Researcher: The target is a condensation domain-containing protein from Planosporangium thailandense, possibly a single domain of it.

Target sequence: LSQGDQGVYLEQNTFVLDGVPDPRVLGAAWQHVVDATPVLRSRIAWEGVAEPVQVVCRRVGVPIGYLDWSHLPEADRRRELRQLLASERERGIDLAVAPLMRLTLARLSATEVQVVWTFHHVLLDGWSTFQLLTD

Starting nanobody: QVQLVESGGGLVQAGGSLRLSCAASGFTSPPLIMAWYRQAPGKEREWVAAIQYSGSSTRYADSVKGRFTISRDNAKNTVYLQMNSLKPEDTAVYYCNVFLLLRSGGLPQYWGQGTQVTVSA

Backbone model:
Amino acid sequence: LSQGDQGVYLEQNTFVLDGVPDPRVLGAAWQHVVDATPVLRSRIAWEGVAEPVQVVCRRVGVPIGYLDWSHLPEADRRRELRQLLASERERGIDLAVAPLMRLTLARLSATEVQVVWTFHHVLLDGWSTFQLLTD
Amino acid sequence: QVQLVESGGGLVQAGGSLRLSCAASGFTSPPLIMAWYRQAPGKEREWVAAIQYSGSSTRYADSVKGRFTISRDNAKNTVYLQMNSLKPEDTAVYYCNVFLLLRSGGLPQYWGQGTQVTVSA
């Protein structure tokens, strides 16, 4: 939480999944969860309203990056992961643009994928007040 | 308790500039979002600009883009609105708005009392 100004409200989950020959199937699964879960499509809106409101978007595409680290030694994979995590924190997440997350899927082998999921802390804590809006 | 104090309003000729400030206090975490709204007589309050904690995510209403700049000083928990090339249509009471993210979960918002900006032709 105390990662300078850029990363204060960002969460990053990293883990390796095995048994995934096609990372795009994993990306599609993430997309299906977002499609099924309205709060994951939330953003904050200011324009056209007298006070800021939470908006649930009907459809959003999850920003997914696909990388191939299968040719890298372990030390290089660790360096790439550290650099990715740092750059994602520095970039931040714009609360005005749903979804409040990004996903990177890096191939490690024919069946292993490094998952890096960066999302805004507000998704963990939920929203105590909802004003339902659609696109 | 959370307090928002706007300052910097006043009377200015068209084409002039003003800088508004809003000092925020009384919270344990930095405001997630700080924003400016304005309300002209007989009109609904409208959004002007917003800035997120990171400082890199700024947004502006179309009517003020290129003329107004929002910024924040996280050490002072203060948001600023630099207003250049002011027009009579910018005449309004300007309100500071903040969103907090509570550790218990929740996004309470708070409003200042407003500062008057009057732009003469």

Where is the site?

Modeller: Mostly on target loops, which offer Y9, W46, P52 and L95 for packing, alongside acidic D5 and D94. Numbering is sequential along each chain, not by an antibody scheme. The structures and binding effects, however plausible, are computed rather than measured.

Researcher: Suppose the first round introduces I33T+G55T. What happens to binding?

Modeller: Predicted binding increases greatly, and this becomes the working design. In CDR1, T33 keeps target W46 but gives up isoleucine's contacts with I44 and L95. In CDR2, T55 reaches target G92, where glycine had no steady partner. Binder S29 and Y37 also gain hydrogen bonds, so the interface may settle differently. Neither mutation can take sole credit.

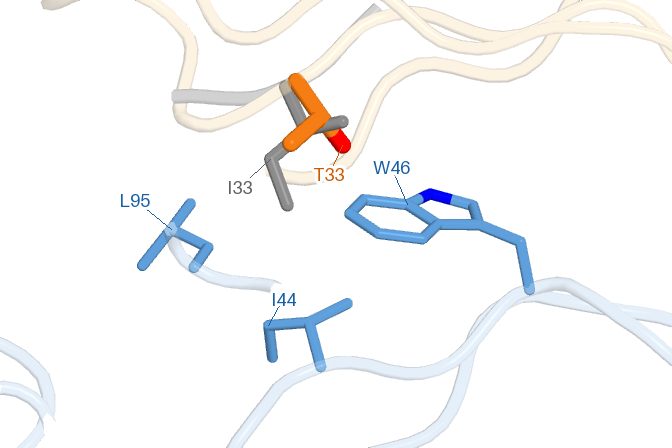
I33T beside target I44, W46 and L95, with the old side chain gray, the new one orange and target residues blue. Here and below, any dashes link polar atoms that lie close in one sampled model; some don't hold up in repeat predictions, and the text doesn't count them.

Researcher: Is binding better after P30R+A50E+N97W+L101Y, or not?

Modeller: Not. It's predicted to be far worse, with no reliable pose. Binder P30, A50 and N97 lay against target V8, W46 and P52, and L101 against Y9 and H121. Charge or bulk may fit those patches poorly.

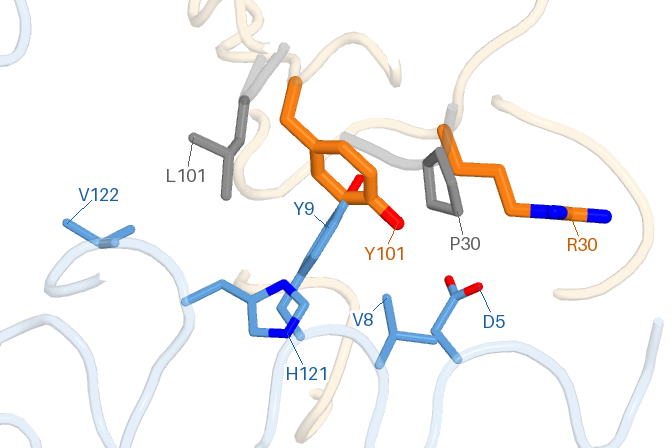
P30R and L101Y laid onto the earlier pose, with target D5, V8, Y9, H121 and V122.

Researcher: Is complex formation favoured or disfavoured by T33V+Q52L?

Modeller: Strongly disfavoured in the prediction, which finds no convincing complex. Both positions touched target W46, and Q52 in CDR2 hydrogen-bonded to target D94 and the L95 backbone. Leucine's side chain cannot make those bonds, a plausible cause, though valine may contribute.

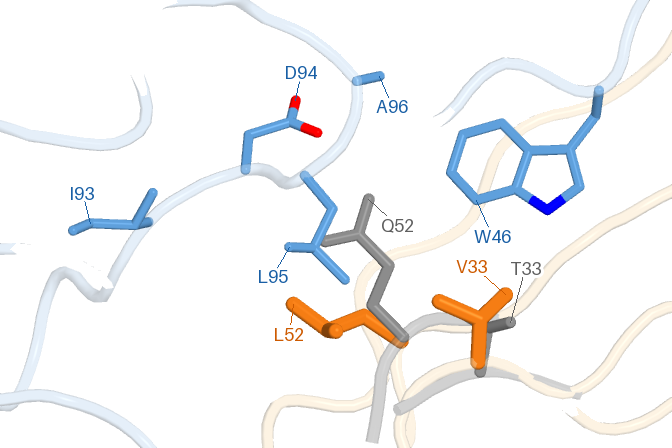
Q52L and T33V on the earlier pose, with target W46 and I93 through A96.

Researcher: What happens with S29V+P31L+Q52F+S54T?

Modeller: Predicted binding decreases sharply, leaving the placement uncertain. Binder P31 and S54 only grazed the target, but S29 hydrogen-bonded to target Y9. Making both S29 and Q52 nonpolar probably removes useful bonds.

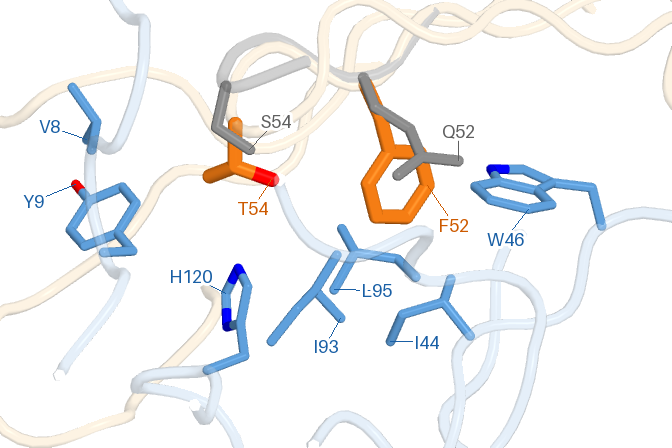
Q52F and S54T on the earlier pose, with target residues including Y9, W46, I93 and L95.

Researcher: Is binding better after S29T+L32F+S54R+R59Q?

Modeller: No, it's modelled as far worse, without a dependable pose. Binder S29 and L32 met target Y9, while R59 rested on W46 and A96. Larger side chains at 32 and 54 may crowd the interface.

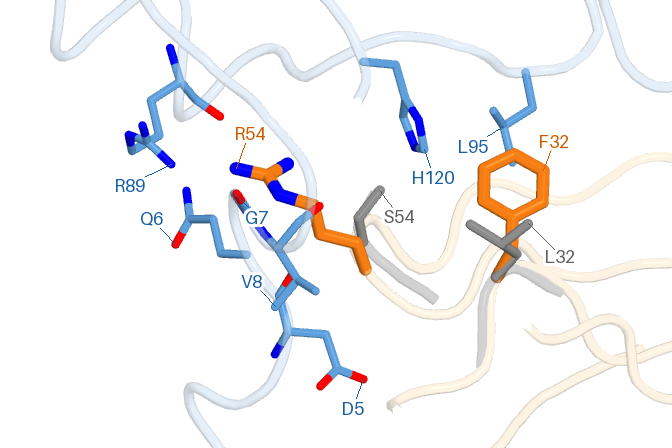
S54R and L32F on the earlier pose, with target residues including D5 through V8 and L95.

Researcher: Does R59Y+L101Y favour or disfavour the complex?

Modeller: It's predicted to favour it, and both mutations join the working design. In CDR2, Y59 keeps target W46 and A96 and adds a hydrogen bond to D94, while binder Q52 trades its D94 bond for the target's I93 backbone. In CDR3, Y101 keeps target Y9 and H121, adding V122 and a bond to the H121 backbone. Tyrosine seems to suit surfaces offering both packing and a polar partner.

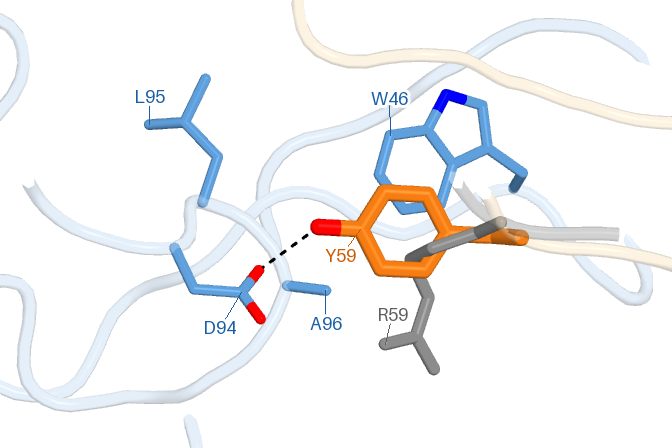
R59Y with target W46, D94, L95 and A96.

Researcher: What does S54G+F99L do to binding?

Modeller: Predicted binding stays about level, so the working design stands. G54 gains a backbone hydrogen bond to target D5, which serine only brushed. In CDR3, the smaller L99 holds target I44 but loses P52. Gain and loss may cancel.

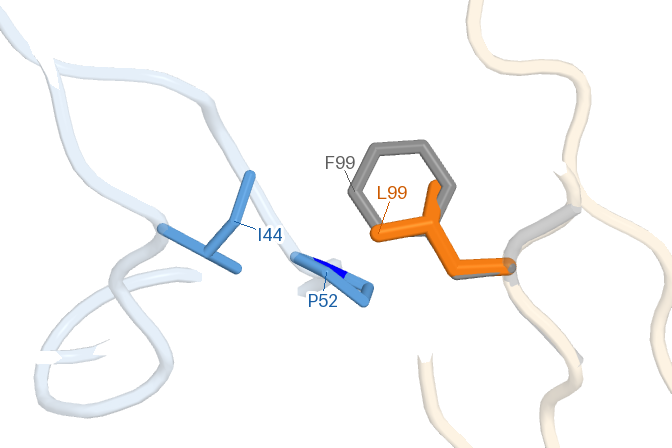
F99L with target I44 and P52.

Researcher: Is binding better after S29A+Y59E+N97D+F99Q, or not?

Modeller: It's computed to be far worse, with no trustworthy arrangement. Binder S29 was only skimming target Y9. However, E59 would put an acid beside target D94, and D97 and Q99 would face nonpolar target P52 and I44 with polar groups, all plausible penalties.

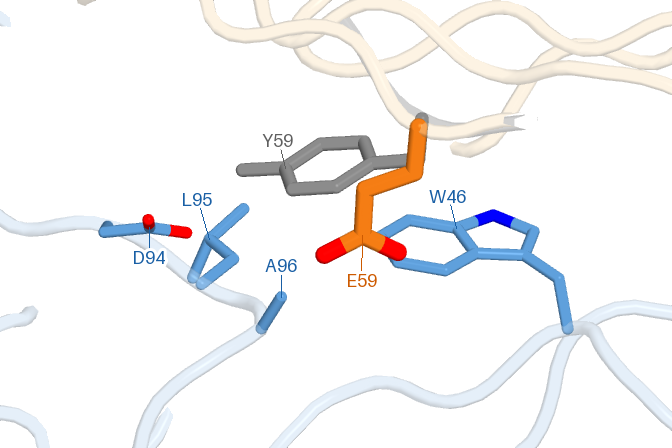
Y59E on the earlier pose, with target W46, D94, L95 and A96.

Researcher: Is complex formation favoured or disfavoured by T55S+Y101M?

Modeller: Neither; predicted formation is about the same, and the pair isn't kept. Position 55 exchanges target G92 for D94. M101 loses the bond to target H121 but retains tyrosine's packing and adds D125, suggesting that packing matters more here than the hydroxyl.

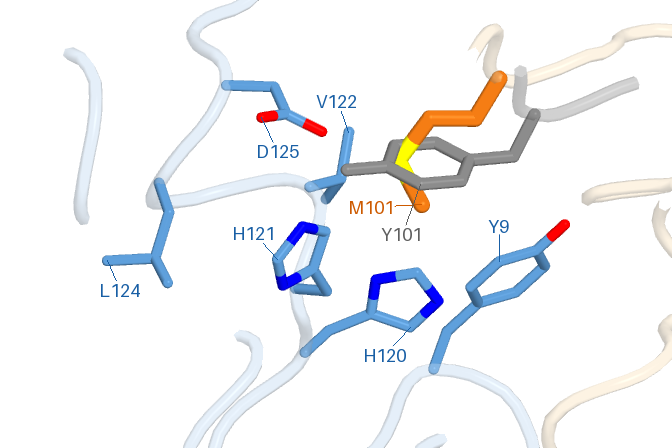
Y101M with target Y9, H120, H121, V122, L124 and D125.

Researcher: Suppose Y59F+F99P goes in. What happens?

Modeller: Predicted binding drops steeply, and no clear pose emerges. F59 lacks the hydroxyl that bonded to target D94. Proline removes the aromatic ring lying on target I44 and P52 and may distort CDR3. Either could be responsible.

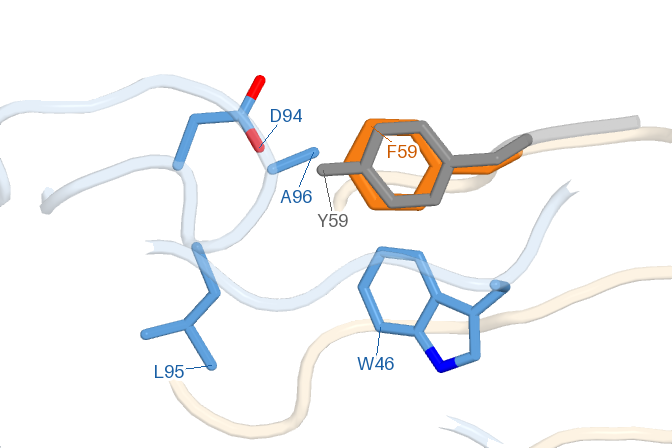
Y59F with target W46, D94, L95 and A96.

Researcher: Is binding better after Y53R+G105R?

Modeller: No, it's predicted to be worse. In CDR2, R53 turns a glancing contact with target D5 into a salt bridge, but framework R72 loses its own bridge to D5, so the bridge may merely change hands. R105 in CDR3 finds no steady partner.

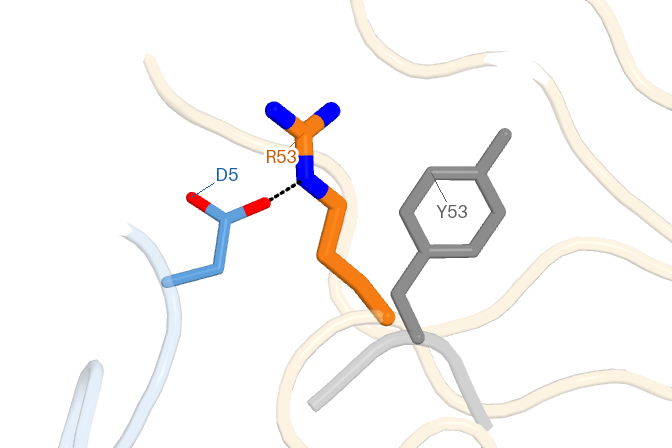
Y53R with target D5.

Researcher: Does A35I+Q109W favour or disfavour the complex?

Modeller: It strongly disfavours the modelled complex. I35 packs against target W46 and P52, where alanine hardly reached. W109 stays on P52 but loses glutamine's bond to its backbone. Framework Y37 and R45 also lose bonds to the target backbone, so the bulk may wedge this face apart.

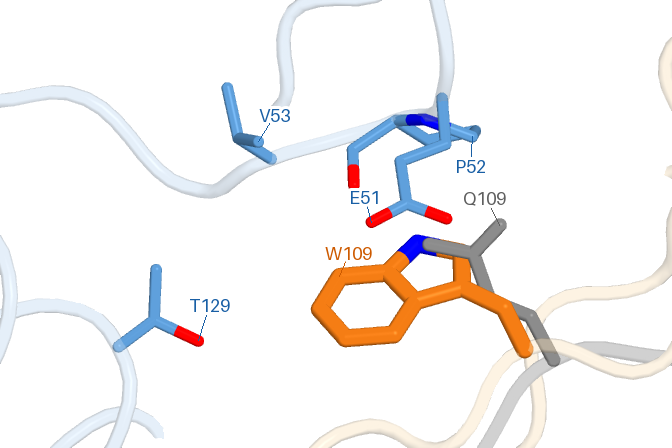
Q109W with target E51, P52, V53 and T129.

Researcher: What happens to binding with L32F+Y59S+Y101N+L107F?

Modeller: It's expected to fall greatly, and the pose is unresolved. Shrinking both tyrosines probably sacrifices packing around target W46 and Y9. The phenylalanines may also fit poorly where binder L32 met target Y9, L95 and V122, and L107 met Q54.

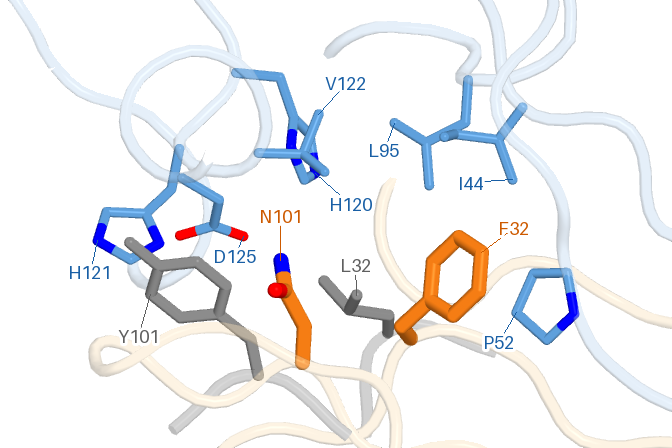
L32F and Y101N with target residues including L95, H121 and V122.

Researcher: Is binding better after P30W+S54G+F99L+L102S, or not?

Modeller: Better, yes, as predicted, and all four enter the working design. In CDR1, W30 keeps proline's contacts with target D5, V8 and Y9, adding packing and a hydrogen bond at G4. The G54 backbone bonds to target D5 and G7, L99 again loses target P52, and position 102 still has no steady contact. Since S54G+F99L alone was neutral, W30 is the likeliest contributor, though it isn't isolated.

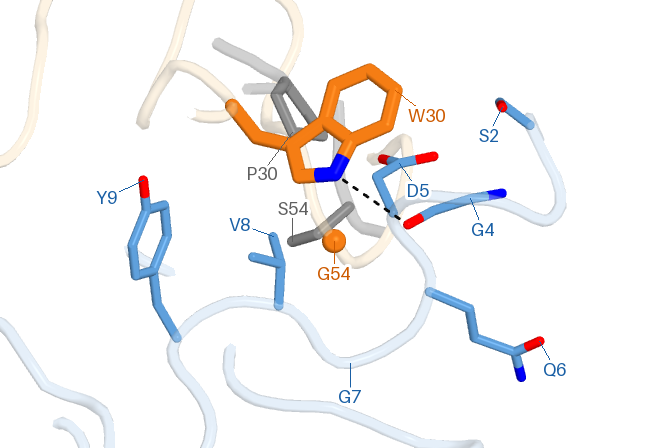
P30W and S54G with target S2 and G4 through Y9.

Researcher: Is complex formation favoured or disfavoured by N97D+G106K?

Modeller: Disfavoured, by prediction. In CDR3, D97 slips away from target P52, and Q109 loses its bond there. K106 only brushes target T129, where glycine had no steady contact. A carboxylate may be unwelcome against the proline ring.

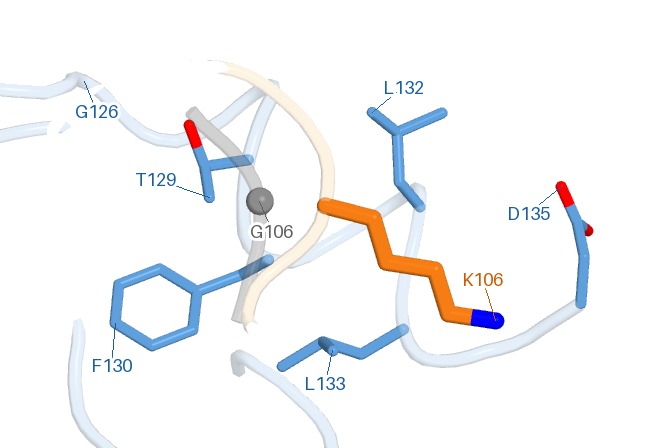
G106K with target residues including G126, T129 and F130.

Researcher: What does G54D+L99I do?

Modeller: Predicted binding decreases. D54 loses glycine's bonds to target D5 and G7, and binder W30 loses target G4 and V8. An acidic side chain may be hard to fit near D5, although I99 also shifts from target I44 to P52.

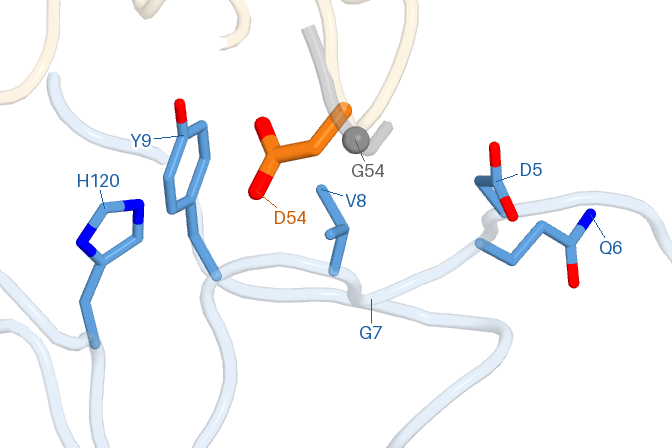
G54D with target D5 through Y9 and H120.

Researcher: Is binding better after P31Y+G105S?

Modeller: No, it's computed to be worse. Y31 gains target S2 and a backbone bond to Y9, which proline only grazed, but neighbouring W30 loses target G4 and D5. S105 makes no lasting contact. Proline may have helped position the tryptophan.

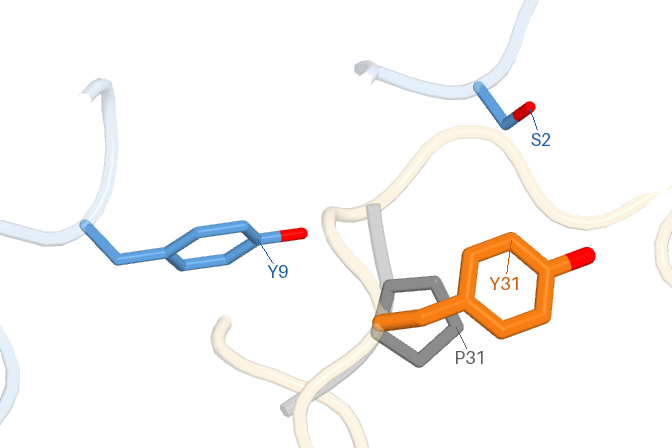
P31Y with target S2 and Y9.

Researcher: Which design comes out best overall?

Modeller: The one carrying P30W+I33T+S54G+G55T+R59Y+F99L+L101Y+L102S. It has a confidently modelled interface and is predicted to bind far better than the start.

Final sequence: QVQLVESGGGLVQAGGSLRLSCAASGFTSWPLTMAWYRQAPGKEREWVAAIQYGTSSTYYADSVKGRFTISRDNAKNTVYLQMNSLKPEDTAVYYCNVLLYSRSGGLPQYWGQGTQVTVSA

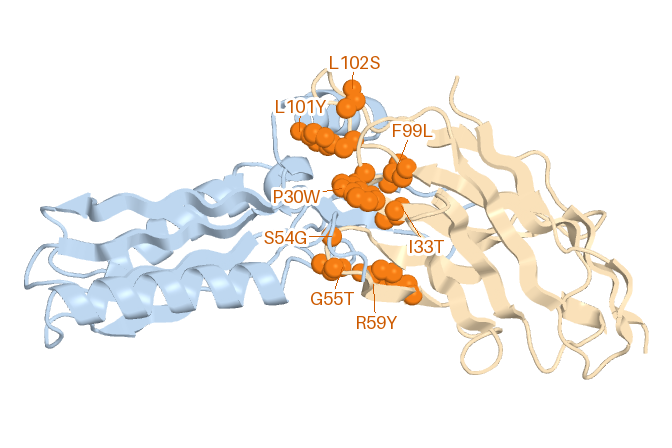
The final complex, with the target pale blue, the binder pale orange and side chains that differ from the start as orange spheres.

Researcher: What does this target want from a binder?

Modeller: The predictions favour packing combined with hydrogen bonds, often to the target backbone. That means tryptophan at binder 30 and glycine at 54 along target G4 to Y9, with glutamine at 52 and tyrosine at 59 around target I93 to A96. Threonines suit 33 and 55, leucine or phenylalanine suits 99, and tyrosine or methionine suits 101. Binder Y37, R45, W47, N97, Q109 and W111 hold the target's W46 to P52 stretch.

Designs fare worse with nonpolar residues at 52, acids at 50, 54, 59 or 97, or extra bulk at 31, 32, 35 or 109, though these mutations all come in combinations. A new contact seems worth little when it displaces an existing one.